The starting design was a 94-residue helical minibinder that lay against a mostly loop-built surface of its target, a predicted Ni,Fe-hydrogenase maturation factor from Clostridium.

Target sequence: MKAKVIALGNILMEDDGIGIRILENIKEELTHNNVESISGETDVEYCISQVKDGDFIFIIDASYNGKVPGTITVASLQDYKCKKKYYTQHSYSFIDLIGVYYKSLTGFIIEIEAASISFKLGLSHNLQNKLKSISKDVLKNIFLRLNDRAWEEK

Starting binder sequence: MLEEMKRLLEEMRELARKVGKGPRLARTLVDAAQYLVRMLEKGVKPDPEEIQENADKIIKAAREEIEESGEKNIEKVFDLFKELVDLVIKELKQ

Here is the predicted structure of the unmutated complex.
């Protein structure tokens, strides 16, 4: 079993890039703890190639659910599949394909609510101002789940 | 001009498929180009100067990555992206 963090999104589309920006901030700490980081962006085929059955994964992505910008939502991969209301498809195609290719893959999706999406390199002012704190909270959530997993396996 | 943008977008998609594994820039540019085309289809009219400014930043950043890559097909995708952006800006200024 290997733990992996996969960031999705398009950095040319403002807050759609938030997962990528978070991964950039937490990558060093992940490496220090033997957690692989994967900048998947919008490339579903690449993301599939980086994952093996039995891996424990975290997906970091933007969400567009009308919540306060920067709100972090964490759901298990199984719970997430049951709540499909998503109409923009690129971010969630990877999760659907995981279910087709793998039976033992477990993990979580961590969503960060976008403030705005537009043709712009870089985050909105809102998310840029919150980026450091969001990155710390995402990292905390990842390690909380990794610690829970390690305790259960003992 | 919208039909021409759609033809450029489809050509970009075909070239991006040929890039395969490796630089993911081609897919990112295609997705950004698709956004611009869909925006115009829906009648959304952003400020053309903002589009140009952001395109200039993207073009500068992409050129640096292309120089490191050496990949010919991504250069073609990049050139088509620039052409598509020019058409979008022309459409917005009408």
């Amino acid at each position: 079993m290997k733990a992996k963090v996969i960031a999705l999104g398009n950095i040319l589309m403002e807050d759609d890039g938030i997962g990528i920006r978070i991964l950039e901030n937490i990558k060093e700490e992940l490496t220090h703890n033997n957690v692989e980081s994967i900048s998947g962006e919008t490339d579903v085929e690449y993301c599939i190639s980086q994952v093996k059955d039995g891996d424990f994964i975290f997906i970091i992505d933007a969400s567009y659910n009308g919540k306060v910008p920067g709100t972090i939502t964490v759901a298990s991969l199984q719970d997430y599949k049951c709540k499909k209301k998503y109409y923009t498809q690129h971010s969630y195609s990877f999760i659907d394909l995981i279910g087709v290719y793998y039976k033992s893959l477990t993990g979580f999706i961590i969503e960060i609510e976008a403030a705005s999406i537009s043709f712009k390199l870089g985050l909105s002012h809102n998310l840029q101002n919150k980026l450091k704190s969001i990155s710390k909270d995402v990292l905390k959530n990842i390690f909380l789940r990794l610690n829970d997993r390690a305790w259960e396996e003992k | 001009m919208l039909e021409e943008m759609k033809r450029l977008l489809e050509e970009m998609r075909e070239l991006a498929r040929k890039v395969g594994k490796g630089p993911r820039l081609a897919r990112t540019l295609v997705d950004a180009a698709q956004y611009l085309v869909r925006m115009l289809e829906k009648g959304v009219k952003p400020d053309p100067e903002e589009i140009q400014e952001n395109a200039d930043k993207i073009i500068k950043a992409a050129r640096e990555e292309i120089e490191e890559s050496g990949e010919k097909n991504i250069e073609k995708v990049f050139d088509l992206f620039k052409e598509l952006v020019d058409l979008v800006i022309k459409e917005l200024k009408q």

All structures and binding outcomes here were computed, not measured. Binder helix 2 supplied most of the interface. At one end, its Arg24 and Arg27 formed salt bridges with target Glu41 and Asp43, respectively. Further along, its Ala32, Tyr35 and Leu36 joined residues from helices 3 and 4 around target Phe119.

The first step, T28N with K57E and D86A, strengthened predicted binding. Binder Asn28, on helix 2, kept threonine's backbone hydrogen bond to target Asn10 and its contact with Leu12, while adding packing against Asn10 and a hydrogen bond to Glu41. An amide suits such polar neighbours. Binder position 57 only grazed the target and position 86 made no lasting contact, but the substitutions came together, so none could take sole credit. All three were carried forward.

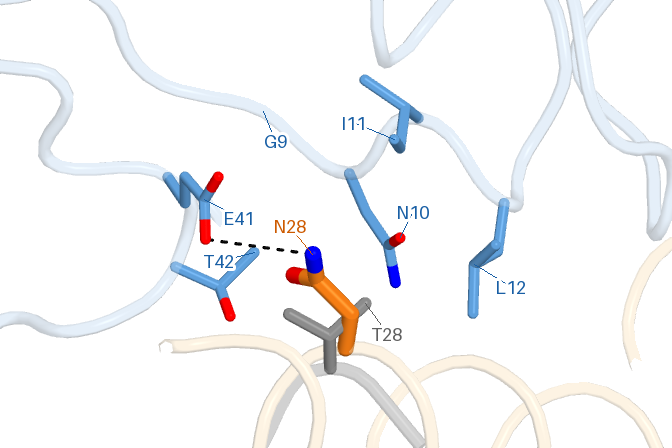
T28N is shown near target Asn10, Leu12 and Glu41, with the old side chain gray, the new one orange and target residues blue. Throughout, dashed lines are the polar contacts of just the one model drawn; the discussion ignores those that don't recur across predictions.

N54Q and V85Y, applied to this design, yielded a looser predicted binder and were dropped. On binder helix 3, the longer Gln54 hydrogen-bonded to the backbone of target Leu121 instead of Phe119. On helix 4, Tyr85 lost valine's faint contact with target Phe119. Either change may have disturbed the fit around that loop.

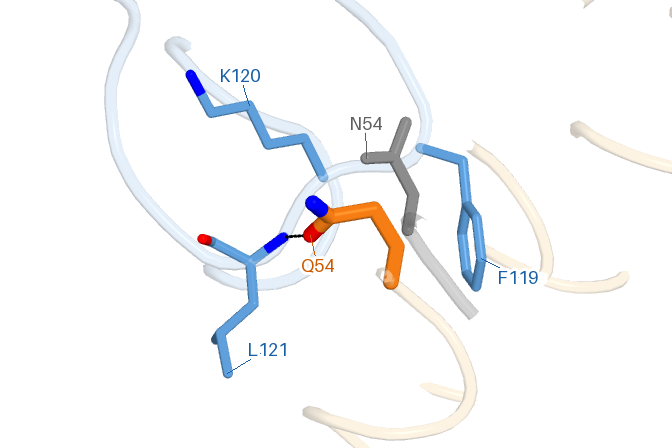
N54Q is shown with target Phe119, Lys120 and Leu121.

For K42R, the computed binding outlook was neutral. Neither side chain at this helix 2 position held a contact with the target, and although binder Lys21 newly touched target Tyr46, the substitution was not kept.

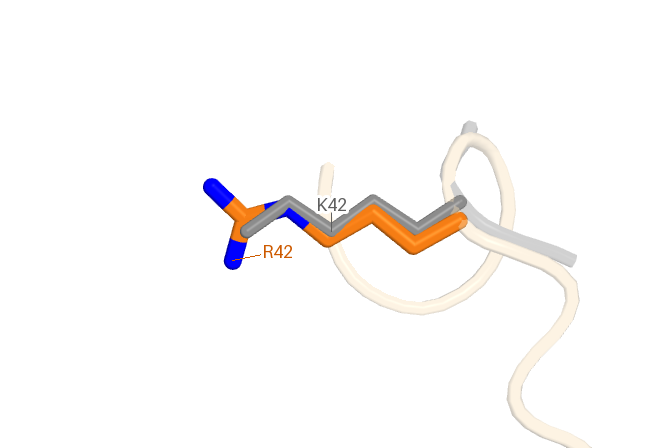
K42R is shown with no target residue close enough to draw.

Predicted affinity following L36Y and V85L turned out about the same. Binder Tyr36 kept leucine's contact with target Phe119, hydrogen-bonded to its backbone and reached Met13, while binder Leu85 settled against the same phenylalanine. However, the pose shifted and binder Asp31 traded its hydrogen bond from target Thr42 to Asn10. Gains and losses may have cancelled, and neither substitution was retained.

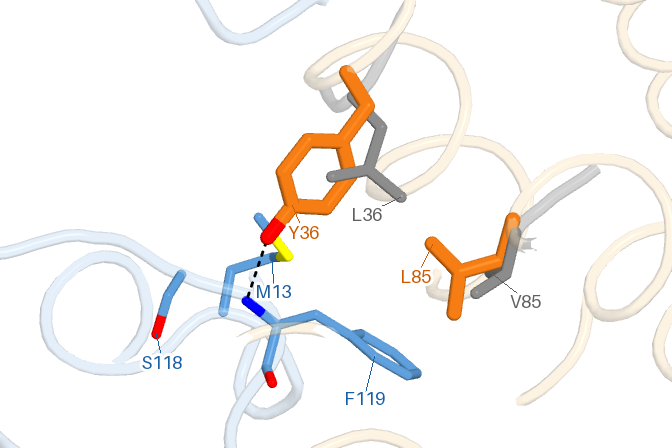
L36Y and V85L are shown near target Met13, Ser118 and Phe119, with the old binder laid onto the new pose.

R27K strengthened modelled binding and joined the best design so far. Like arginine, binder Lys27 formed a salt bridge with target Asp43. The differences lay nearby: binder Asn28 gained a backbone hydrogen bond to target Thr42, and binder Asp31 switched from target Thr42 to Asn10, though this put it near the like charge of target Asp16. The smaller cation perhaps let helix 2 seat better.

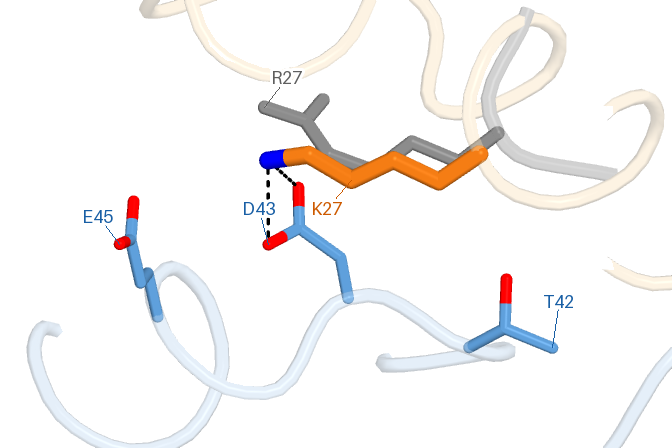
R27K is shown with target Thr42, Asp43 and Glu45.

K27L and A32Y together yielded a far looser binder in the prediction and were discarded. Binder Leu27 still touched target Asp43 but could not pair with its charge. Binder Tyr32 reached only the target residues alanine already had, Met13 and Phe119, so its bulk may have crowded the interface. Binder Arg24 also lost contact with target Asp43 and Tyr46.

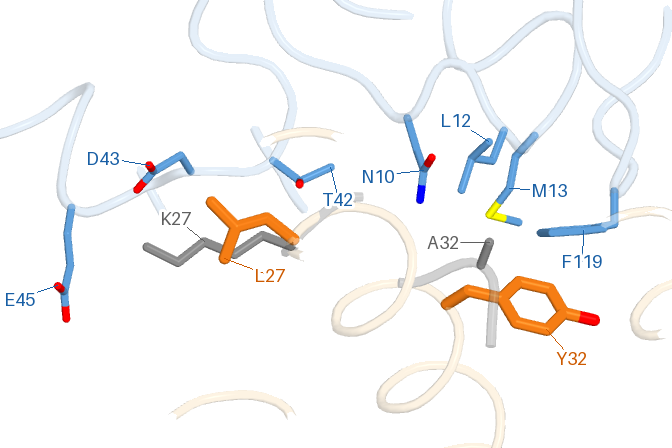
A32Y and K27L are shown with target Met13, Asp43 and Phe119.

With A32M and Y35M, the predicted outlook was strongly negative, and both were rejected. Binder Met32 added contact with target Leu12, but binder Met35, Ile58 and Phe81 were all left without their positions' contacts with target Phe119. A larger residue at 32, the missing ring at 35, or both may have opened the binder's pocket.

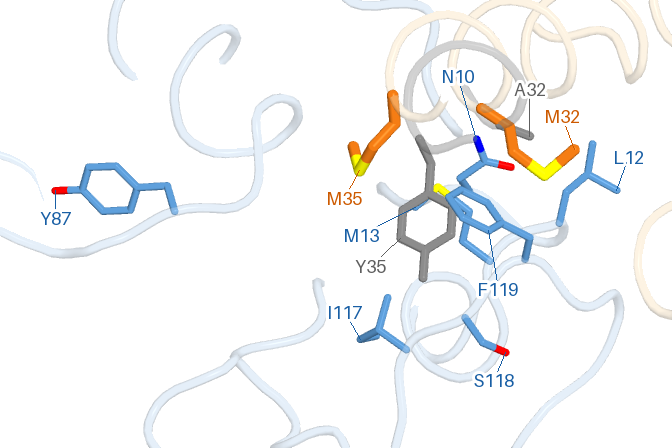
Y35M and A32M are shown with target Leu12, Met13 and Phe119.

K27M with L36E weakened predicted binding and was set aside. Binder Met27, roughly lysine's shape without its charge, lost the salt bridge to target Asp43. Binder Glu36 still met target Phe119, but placed a carboxylate beside a nonpolar ring, where shedding water is costly. Binder Tyr35 also lost its contact with that ring.

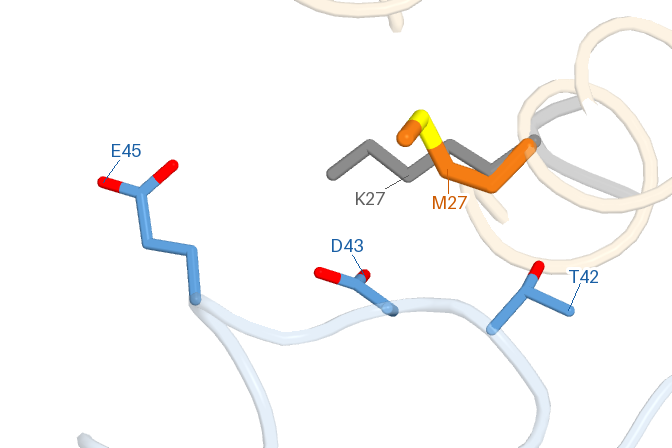
K27M is shown with target Thr42, Asp43 and Glu45.

Y35F yielded a binder predicted to match the best design so far, and was not adopted. Binder Phe35 kept its contacts with target Met13 and Phe119 and added Tyr87 and Ser118. This suggested that the tyrosine hydroxyl was dispensable.

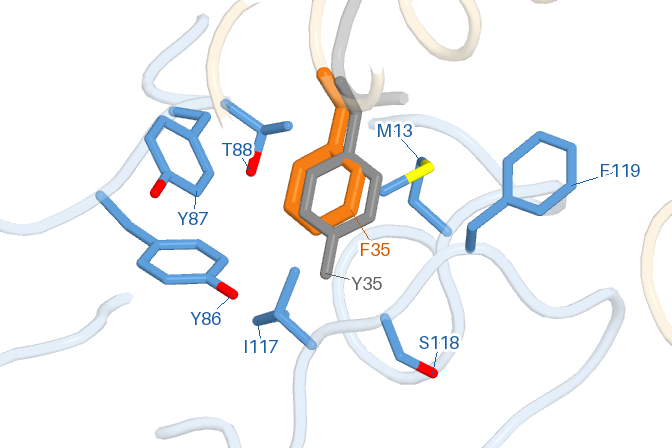
Y35F is shown with target Met13, Tyr87, Ser118 and Phe119.

For D31F with R38V, the modelled outlook was neutral, and neither was kept. Binder Phe31 still rested on target Thr42, giving up the hydrogen bond to Asn10 but removing a negative charge near target Asp16, possibly an even trade. Binder position 38 made no stable contact before or after.

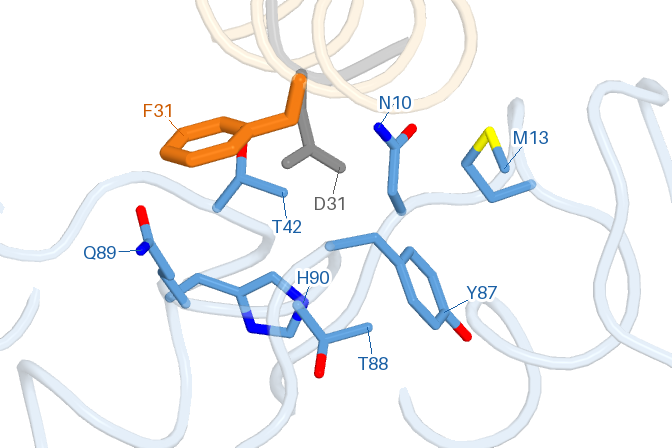
D31F is shown with target Asn10, Thr42 and Thr88.

Computed affinity after R24V and L36Y turned out much lower, so both were dropped. Binder Arg24 had stretched across target Glu41, Asp43 and Tyr46, whereas the short, neutral valine reached only Glu41. Binder Tyr36 again bonded to the backbone of target Phe119, but binder Tyr35 lost contact with that residue. Since L36Y had earlier been part of a neutral pair, removing the cation from an acidic patch seemed the likelier cause.

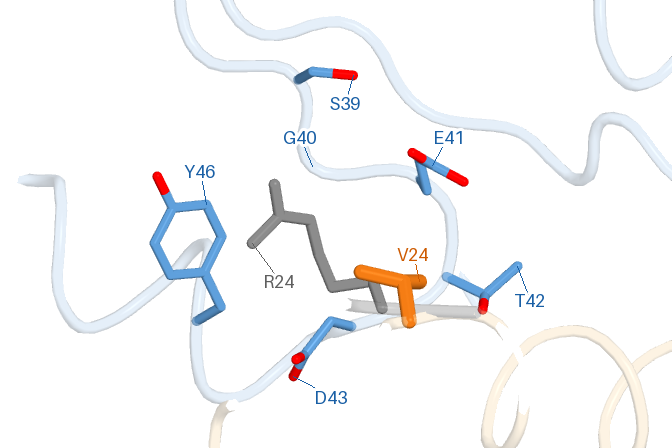
R24V is shown with target Glu41, Asp43 and Tyr46.

The combination of A16I, R24K and Y35F weakened predicted binding and was not retained. Binder Lys24 gained a hydrogen bond to the backbone of target Ser39 but left Asp43. Binder Phe35 repeated its earlier contacts, and Ile16, on helix 1, had no persistent target partner. Binder Asn28 and Asp31 lost hydrogen bonds to target Thr42 and Asn10, respectively, which could not be traced to any one substitution.

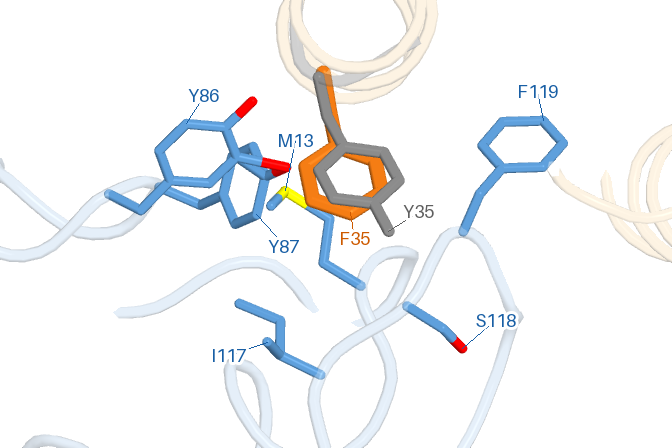
Y35F is shown with target Met13, Tyr87, Ser118 and Phe119.

K27R and E57K, which restored two starting residues, yielded a looser modelled binder and were discarded. Binder Arg27 touched target Asp43, this time without a salt bridge, and the neighbouring hydrogen-bond changes seen with R27K were reversed. Binder position 57 still only brushed target Leu121. The result was consistent with a preference for lysine at 27.

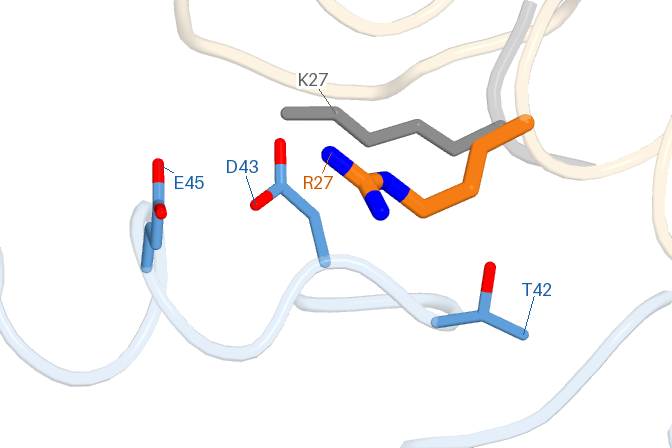
K27R is shown with target Thr42, Asp43 and Glu45.

For R24K with I51F, the predicted outlook was positive, and both entered the best design so far. Binder Lys24 hydrogen-bonded to the backbone of target Ser39 and lay against Gly40, Glu41 and Tyr46. On binder helix 3, Phe51 replaced isoleucine's contact with target Phe119 with an aromatic one, while binder Asn54 and Ala55 ceased packing there. Ring-to-ring contact may have helped, especially as R24K had also appeared in a losing step, but neither substitution was tested alone.

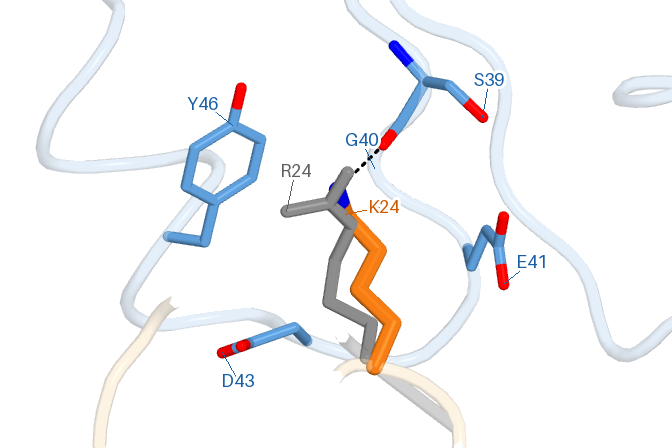
R24K is shown with target Ser39, Gly40, Glu41 and Tyr46.

Expected affinity following Q34S and A55W was essentially unchanged, and neither was carried forward. The shorter binder Ser34 lost glutamine's hydrogen bond to the backbone of target Tyr87, and binder Lys24 lost its bond to target Ser39. Binder Trp55 pressed against target Phe119, which alanine had scarcely reached, perhaps offsetting those losses.

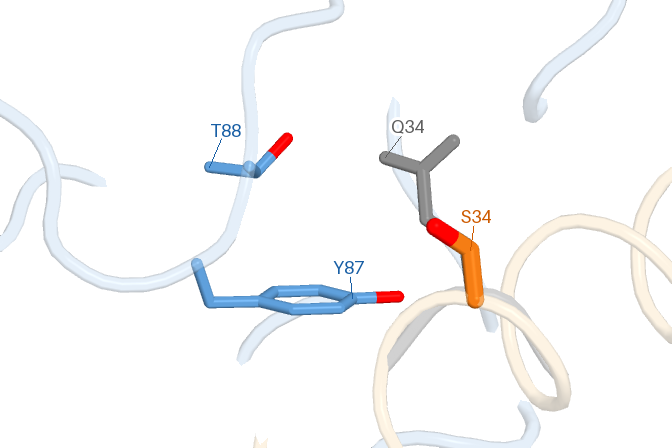
Q34S is shown with target Tyr87 and Thr88.

F81Y weakened computed binding and was rejected. Binder Phe81 had reached from helix 4 to target Phe119. Tyrosine did not hold that contact, and binder Asn54 lost its hydrogen bond to the same residue's backbone. The added hydroxyl probably fitted poorly in this nonpolar pocket.

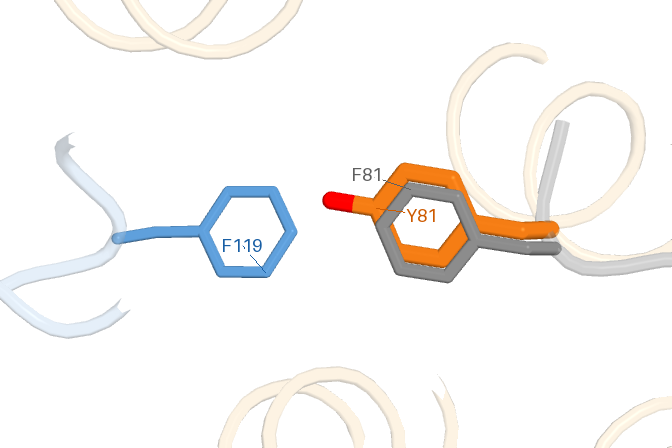
F81Y is shown with target Phe119.

L36Y and A55L, applied to the best design so far, yielded a looser predicted binder and were dropped. Binder Tyr36 again reached target Met13 and the Phe119 backbone, and binder Leu55 gained packing against target Phe119. The contacts, all kept or gained, did not explain the decline.

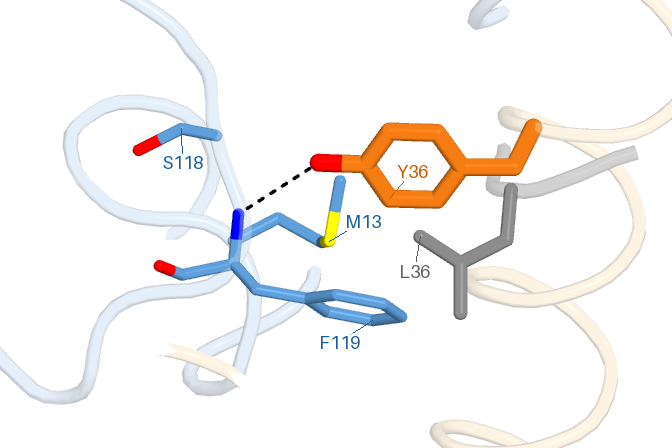
L36Y is shown with target Met13, Ser118 and Phe119.

The best design overall carried R24K, R27K, T28N, I51F, K57E and D86A. It was predicted to bind far better than the start, with a confidently modelled interface.

Final binder sequence: MLEEMKRLLEEMRELARKVGKGPKLAKNLVDAAQYLVRMLEKGVKPDPEEFQENADEIIKAAREEIEESGEKNIEKVFDLFKELVALVIKELKQ

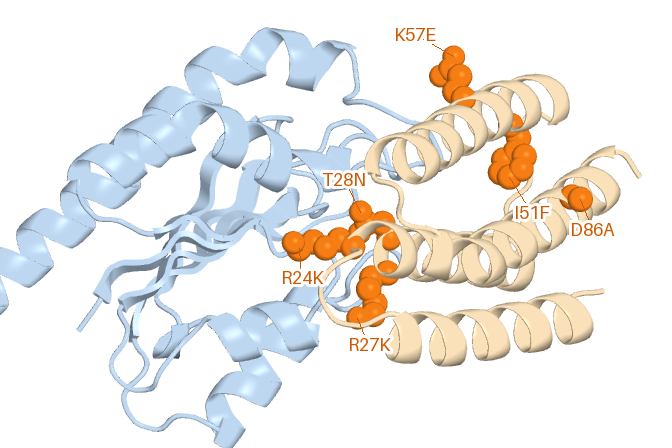
The final complex is shown with the target pale blue, the binder pale orange and side chains that differ from the start as orange spheres.

The predictions favored a binder that engaged two different surfaces. Facing the target's acidic Glu41 and Asp43, they favored long, positive side chains at binder positions 24 and 27, with the clearest evidence for lysine at 27. The best design also had a hydrogen-bonding asparagine at 28. Around target Phe119, they favored a largely nonpolar binder pocket: small Ala32, an aromatic ring at 35, Leu36, Phe51, Ile58 and Phe81, with Asn54 bonding to the target backbone. They argued against a hydroxyl at binder position 81 and, less cleanly because the substitutions came in combinations, against neutral residues at 24 or 27, bulk at 32 and an acid at 36. Tyrosine at 36 added contacts every time, yet never appeared in a step that improved predicted binding.